The surface covered by the nanobody in this study lay on a type II toxin-antitoxin system RelE/ParE family toxin. It consisted mainly of an N-terminal strand, a helix bearing charged, polar and aromatic side chains, and the loop that followed that helix. All structures and outcomes were computed rather than measured, each swap being judged by how its predicted interface scored.

The target sequence was: MYRVNIYPEARADLFKLEAYLTQSFGHRIANQKIKSLLDQLDGLSYFPRLGKRVPQFVEMESANLFTLQAGKNTVLYHVNDDQAVISIYAVIDIRSELIRAKAFFFRERD

The starting nanobody, and first incumbent, was: QVQLVESGGGSVQAGGSLRLSCAASGNTFSIKVLGWFRQAPGKEREGVAALFRSTGITYYADSVKGRFTVSLDNAKNTVYLQMNSLKPEDTALYYCAAELETDDYGSNRPREFQYWGQGTQVTVSA

Predicted structure:
């Protein structure tokens, strides 16, 4: 089973998302939605390749960069088969141009 | 603080069906994942199915996909494993297990099942 590791940037994204949801829908609904998202991230321990492989920007040899759709959010993550580790890089709005920029930024991190 | 009691094991011919039950009691409020595991004689214990309590998301081992279904009755705090199209290779001692919630966004998120049932035997004859 793979270990899930949430990068500092993704933790910050989750905090911002929780704050937005709390302001918009209240603490109870925000907590429920964050728990659901975390459960989906934890599910990658069983199915590391549940997401879609990022189309290659691809002069880079980053073979294991994926996106997972979790409601209205896109999760950018990497699969390290050698260490059995999932690295969660970002959690962002599904329609955001930011996903491409973050994929480019993280493409060689692991 | 969580007790898990399995039932529903028994003997069946290949192609048959069984339904296992796991009744959870005690401090069940904190349960995050309910899992089914099995161990055949001389083999390592293996995961069979898992259910995330708050979302209802389920996962299955490849060897049982399409044949086994895990479900939860929240009112009874009971998780079920419906086992169809049983094969002799499914013969094992079946365990129910529970993983408790963690409190935060912790950076490392391992799978750890803290509570285990005693097991129920499933025997599938050719």
């Amino acid at each position: 089973m793979y270990r899930v590791n949430i990068y500092p940037e993704a933790r910050a994204d989750l905090f911002k998302l929780e704050a937005y949801l709390t302001q918009s829908f209240g603490h109870r609904i925000a907590n429920q939605k964050i728990k659901s998202l975390l459960d989906q991230l934890d599910g990658l321990s069983y199915f590391p390749r549940l997401g879609k492989r990022v189309p290659q920007f691809v002069e880079m040899e980053s073979a294991n960069l994926f996106t997972l759709q979790a409601g209205k959010n896109t999760v950018l993550y990497h699969v390290n088969d050698d260490q059995a580790v999932i690295s969660i890089y970002a959690v962002i709005d599904i329609r955001s141009e930011l996903i491409r920029a973050k994929a480019f930024f993280f493409r060689e991190r692991d | 603080q969580v007790q898990l009691v399995e039932s529903g094991g028994g003997s069946v011919q290949a192609g048959g069906s069984l339904r296992l039950s796991c009744a959870a009691s005690g401090n069940t409020f904190s349960i995050k994942v309910l899992g089914w595991f099995r161990q055949a004689p001389g083999k390592e214990r293996e995961g069979v199915a898992a259910l995330f309590r708050s979302t209802g998301i389920t996962y299955y081992a490849d060897s049982v996909k399409g044949r086994f279904t895990v479900s939860l009755d929240n009112a009874k705090n009971t998780v079920y494993l419906q086992m169809n199209s049983l094969k002799p290779e499914d013969t094992a001692l079946y365990y129910c297990a529970a993983e408790l919630e963690t409190d935060d966004y912790g950076s490392n998120r391992p799978r750890e099942f803290q509570y285990w049932g005693q097991g129920t035997q499933v025997t599938v004859s050719a």

The first candidate combined Phe52Lys in CDR2 with Arg109Lys in CDR3 and was inferior by the score. It traded an aromatic ring for a flexible cation and a guanidinium group for an amine. Neither it nor the starting design could be placed reliably on the toxin, so no contacts explained the result.

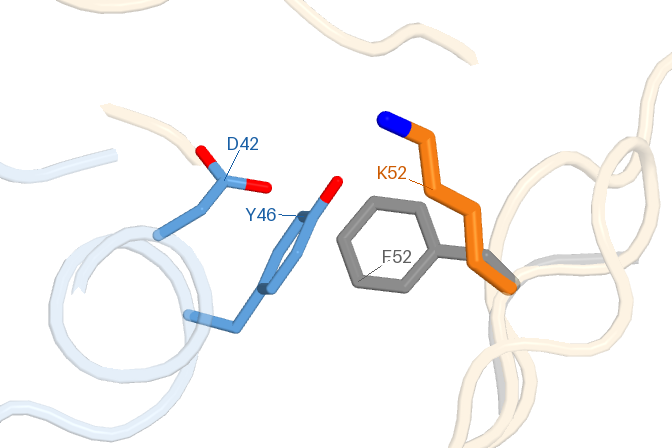
Phe52Lys is shown near target Asp42 and Tyr46, with the old side chain in gray (overlaid on the new pose), the new one in orange and target residues in blue. Each close-up shows one of several predicted models, with close polar atoms joined by dashes; only those that persist from model to model count as bonds in the text.

Pairing Phe52Thr with Gly106Ala also reduced predicted binding. The CDR2 ring gave way to a small, branched alcohol and CDR3 lost a flexible glycine, while the binding mode stayed uncertain.

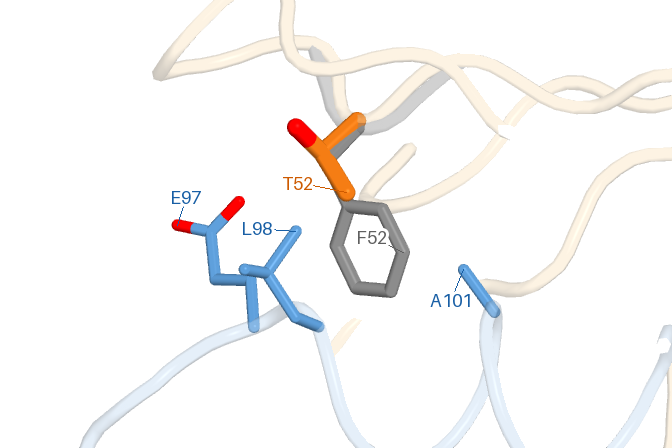
Phe52Thr is overlaid on the new pose beside target Glu97, Leu98 and Ala101.

Arg109Asn, made alone, was disfavored by the calculation. This suggested that length or positive charge was useful at this CDR3 position, although no partner on the target could be assigned.

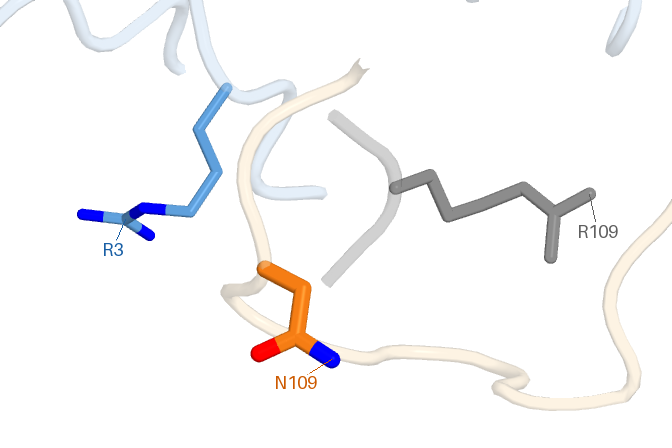
Arg109Asn is overlaid on the new pose near target Arg3.

The Ile57Ala candidate was predicted to bind more weakly. It removed most of a hydrophobic side chain from CDR2, but without a dependable pose, lost packing was only a conjecture.

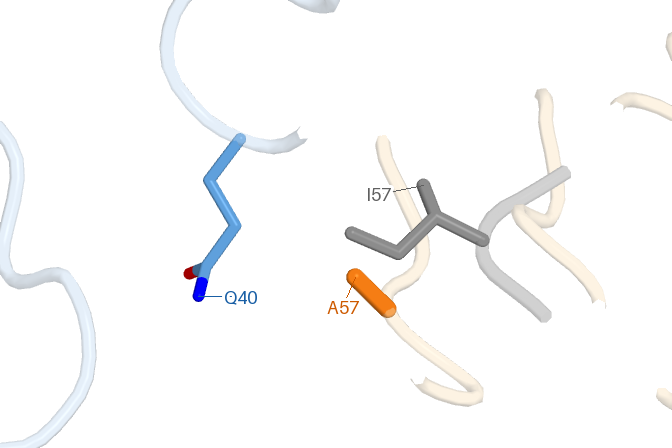
Ile57Ala is shown with target Gln40.

Lys32Arg in CDR1, together with Ser54His in CDR2, was expected to reduce affinity. One swap conserved a positive charge, and the other replaced a small hydroxyl side chain with an imidazole. The complex remained poorly defined.

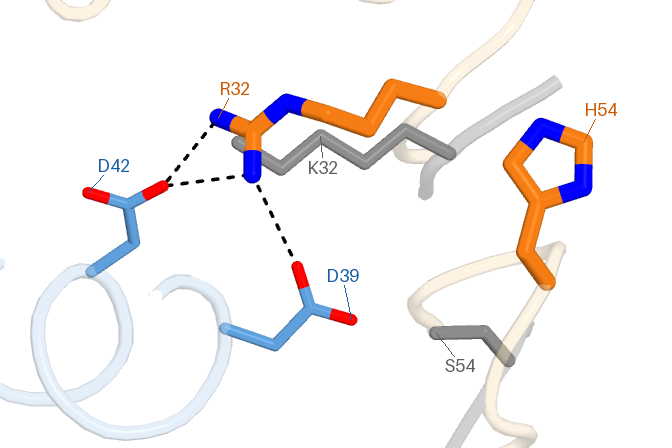
Lys32Arg and Ser54His appear beside target Asp39 and Asp42.

With Phe52Trp and Arg111Asn, predicted binding fell below that of the incumbent. The CDR2 ring grew and CDR3 lost a charge, but no trustworthy interface emerged to distinguish their effects.

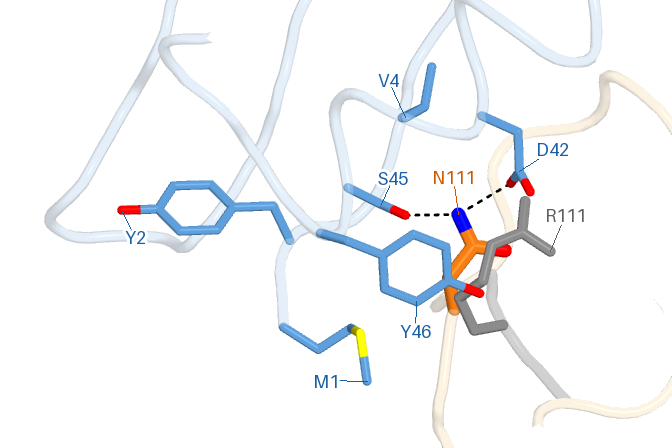
Arg111Asn is drawn among target residues including Asp42, Ser45 and Tyr46.

A candidate carrying Tyr59Thr and Asn108Arg was inferior by the score. Shortening an aromatic CDR2 residue while adding a cation to CDR3 left the nanobody's orientation unsettled.

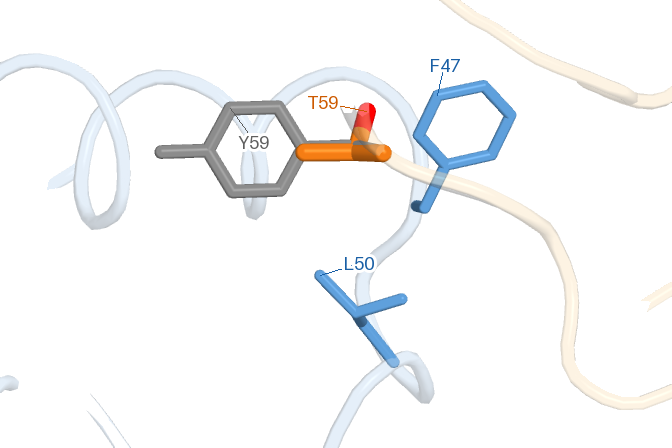
Tyr59Thr is overlaid on the new pose next to target Phe47 and Leu50.

The single swap Ser54Asn was disfavored. It kept this CDR2 position polar while making it larger, and the model was too uncertain to supply a reason for the decline.

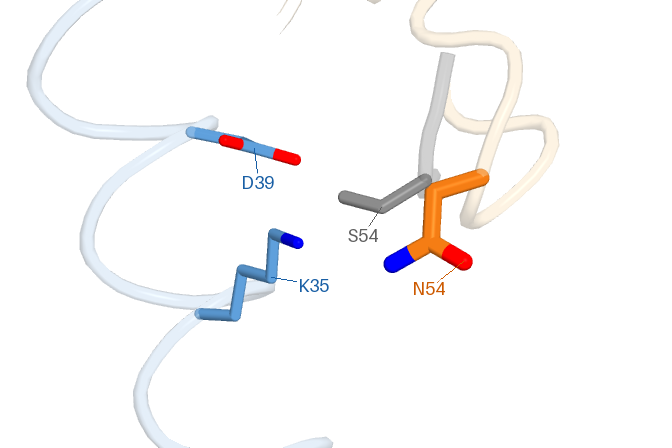
Ser54Asn is shown with target Lys35 and Asp39.

Ala50Leu and Phe52Gln together reduced predicted binding. They added hydrophobic bulk at one CDR2 position and removed it at another, again without yielding a credible placement.

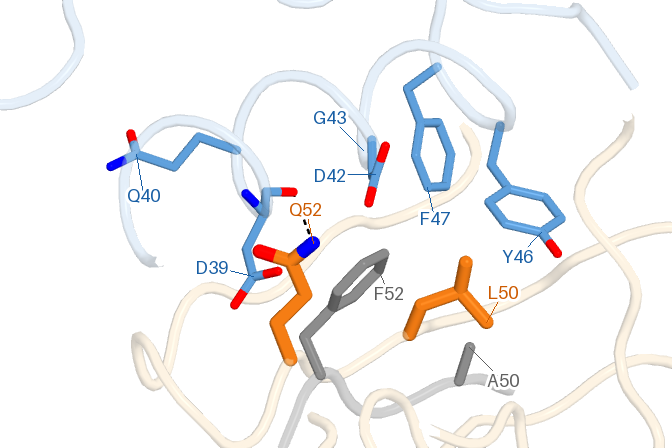
Ala50Leu and Phe52Gln appear with target residues including Asp42, Gly43, Tyr46 and Phe47.

The combination of Ser54Gly and Tyr105Thr was predicted to bind more weakly. Both swaps trimmed side chains, in CDR2 and CDR3 respectively, and the contacts stayed unresolved. The starting design was therefore still the incumbent.

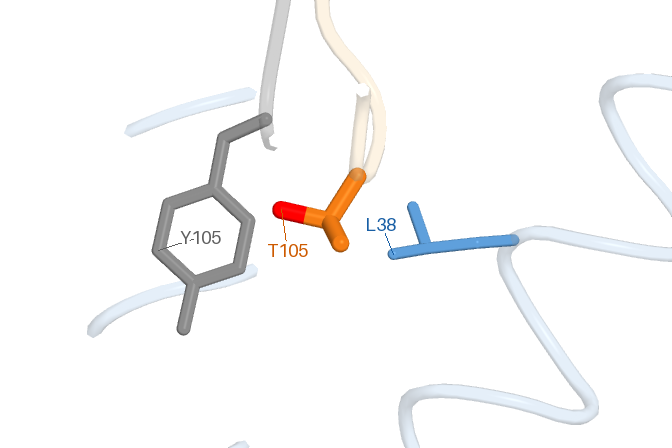
Tyr105Thr is overlaid on the new pose near target Leu38.

Ala50Ile with Tyr59Gln, both in CDR2, was far superior by the score and became the incumbent. The nanobody now adopted a well-defined pose, in which its Ile50 rested against target Tyr46 and Phe47. Its Gln59 hydrogen-bonded to the backbone of target Gln40 and lay against target Gly43, Phe47 and Leu50. Plausibly, the branched hydrocarbon covered the aromatic patch better than alanine could, while a slender glutamine fitted over the glycine and reached the helix backbone. Neither swap was tested alone, so the gain belonged to the pair. The earlier Leu50 and Thr59 had also come with second swaps and offered no clean comparison.

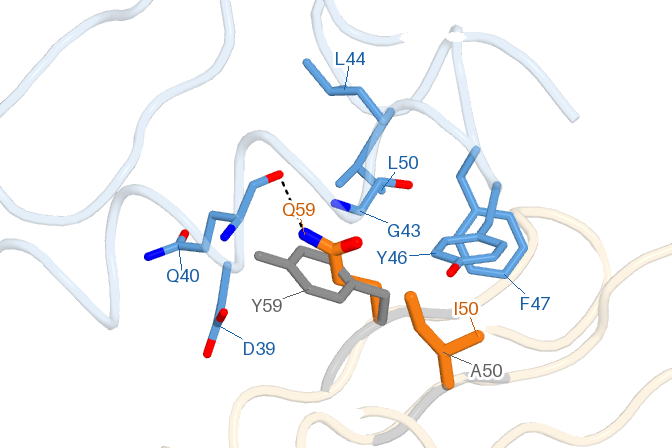
Ala50Ile and Tyr59Gln are overlaid on the new pose with target residues including Gln40, Gly43, Tyr46, Phe47 and Leu50.

On this background, Ser107Asn and Pro110Lys in CDR3 improved predicted binding, and both were carried forward. Ser107 had only grazed target Val4 and Asn5, whereas Asn107 packed against target Ile6 and shared a main-chain hydrogen bond with it. Pro110 had rested on target Arg3, which Lys110 scarcely reached. Nanobody Arg109 meanwhile gained a main-chain hydrogen bond with target Val4 and packing against Val4 and Ile6. In exchange, nanobody Ile57 lost contact with target Ser36, and a backbone hydrogen bond between nanobody Asn108 and target Arg3 disappeared. The loop appeared to have paired with the edge of the target strand, perhaps helped by release of the proline's constraint, although the two swaps were not separated.

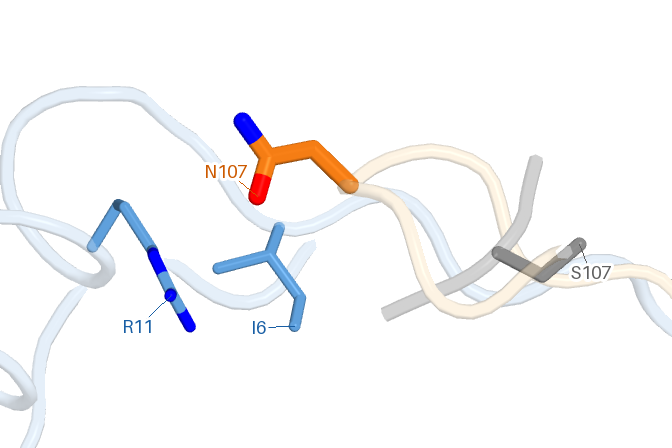
Ser107Asn is overlaid on the new pose beside target Ile6 and Arg11.

Arg109Asn, repeated on the new incumbent, was expected to reduce affinity. The arginine had formed a salt bridge with target Asp42 in addition to its strand contacts, but asparagine merely brushed target Arg3. Nanobody Asn107 lost its hold on target Ile6, and Asn108 lost a hydrogen bond to target Arg3 while gaining contact with Val4. The long cation thus seemed to brace CDR3 between helix and strand, consistent with the earlier result for this swap.

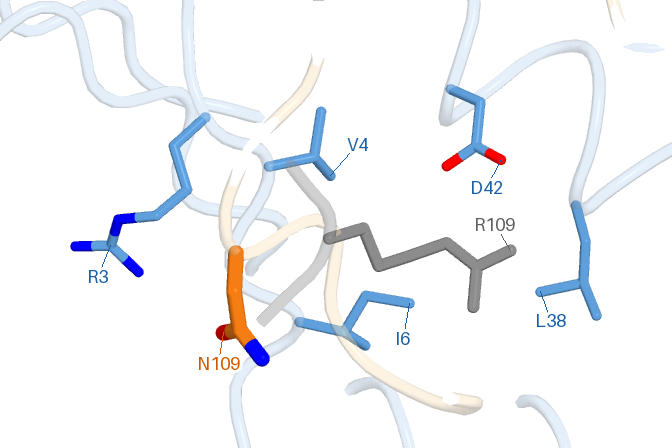
Arg109Asn is shown with target Arg3, Val4, Ile6, Leu38 and Asp42.

Asn107Asp left predicted binding essentially unchanged and was not retained. Aspartate preserved the main-chain bond and packing with target Ile6 and added a salt bridge to target Arg11. The cost of stripping water from the charges may have offset their attraction.

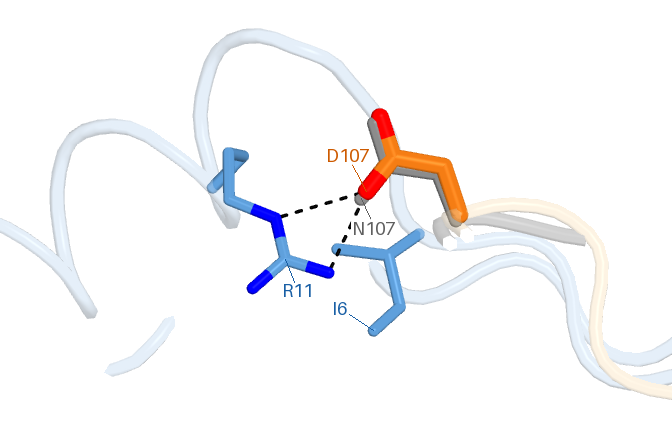
Asn107Asp is drawn beside target Ile6 and Arg11.

The Phe113Val candidate was predicted to bind more tightly and replaced the incumbent. The CDR3 phenylalanine had packed against target Met1 and Tyr46, with which valine made only glancing contact, and nanobody Arg111 also lost its packing against Tyr46. However, framework Phe37 now met that tyrosine, and CDR1 Lys32 gained a salt bridge with target Asp39. The smaller side chain may have let the rest of the nanobody settle more favorably against the helix.

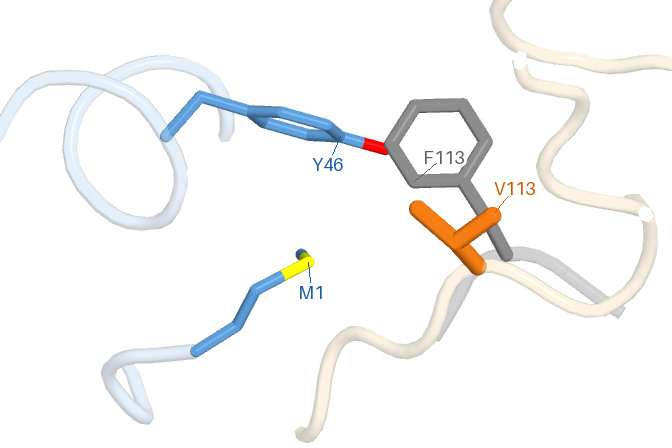
Phe113Val appears with target Met1 and Tyr46.

Asn107Asp combined with Glu112Phe was about equal to the incumbent by the score, and neither swap was kept. Asp107 again added a salt bridge with target Arg11 while preserving the asparagine's contacts. CDR3 position 112 only skimmed target Met1 as either residue, so the ring presumably had little to bury. A new contact between nanobody Val33 and target Tyr46 brought no evident net benefit.

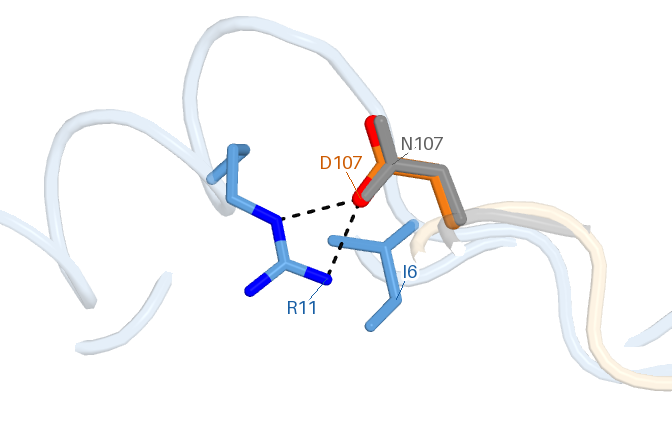
Asn107Asp is shown with target Ile6 and Arg11.

Glu99Gln in CDR3 was strongly disfavored by the calculation. Both side chains hydrogen-bonded to target Tyr46, so the direct contact did not explain so large a decline. Elsewhere, nanobody Lys32 lost its salt bridge with target Asp39 and nanobody Asn108 its hydrogen bond to target Arg3, although Val33 in CDR1 gained packing against the tyrosine. One possibility was that the negative charge helped to organize the binding loops, including Lys32.

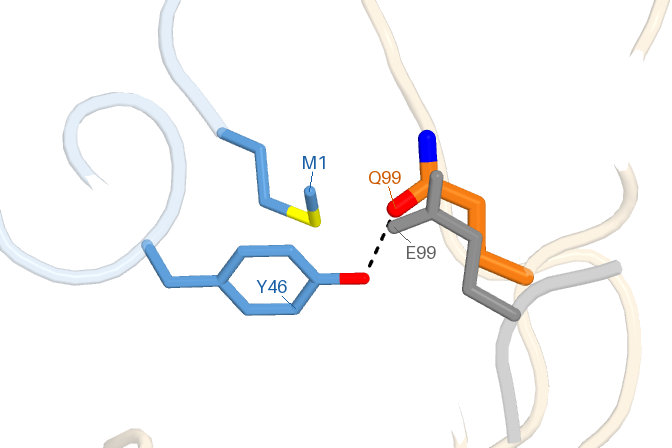
Glu99Gln is drawn with target Met1 and Tyr46.

Phe52Tyr was expected to reduce affinity sharply. The phenylalanine had lain against target Asp39, Asp42 and Gly43, whereas the tyrosine variant could no longer be positioned with confidence. Glycine leaves room for a ring to approach a helix closely, and such a fit may not have tolerated an added hydroxyl. The earlier lysine, threonine, tryptophan and glutamine candidates were consistent with a preference for phenylalanine, though each carried a second swap and lacked a reliable pose.

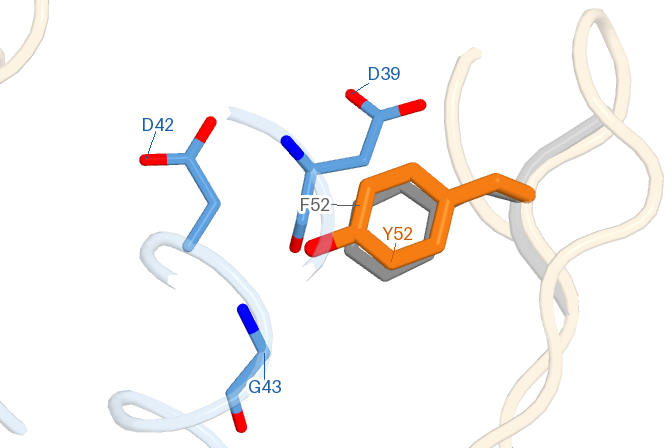
Phe52Tyr is superimposed on the earlier design's pose beside target Asp39, Asp42 and Gly43.

The best design overall carried Ala50Ile, Tyr59Gln, Ser107Asn, Pro110Lys and Phe113Val. It was far superior to the start by the score and had a confidently predicted interface.

Its sequence was: QVQLVESGGGSVQAGGSLRLSCAASGNTFSIKVLGWFRQAPGKEREGVAILFRSTGITQYADSVKGRFTVSLDNAKNTVYLQMNSLKPEDTALYYCAAELETDDYGNNRKREVQYWGQGTQVTVSA

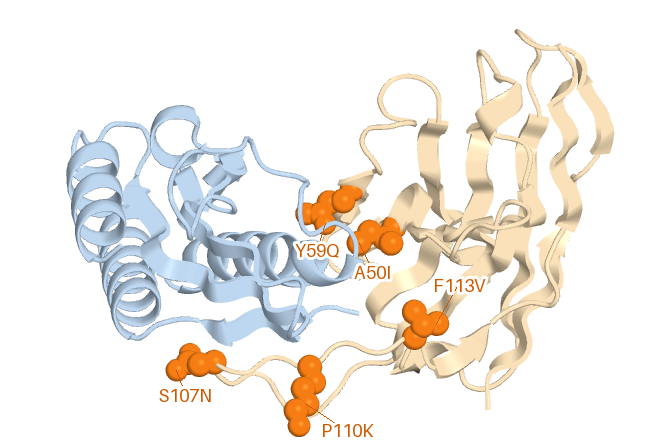
The final complex is shown with the target in pale blue, the nanobody in pale orange and the side chains that differ from the start as orange spheres.

Taken together, the predictions favored a binder that engaged both helix and strand. Over the helix and adjoining loop, they favored aliphatic Ile50 against target Tyr46 and Phe47, the amide of Gln59 at the backbone of target Gln40, and the unsubstituted ring of Phe52 over target Gly43. Nanobody Phe37 and an acidic Glu99 also met target Tyr46. The target's acidic residues were matched by binder cations, with Lys32 reaching Asp39 and Asp42, and Arg109 and Arg111 converging on Asp42. Along the strand, the favored CDR3 paired its backbone with target Val4 and Ile6 through Arg109 and either asparagine or aspartate at position 107, and it carried valine in preference to phenylalanine at position 113. The calculations argued most clearly against adding a hydroxyl to Phe52, neutralizing Glu99 or replacing Arg109 with a short amide, and they offered no clear reward for an extra salt bridge to target Arg11.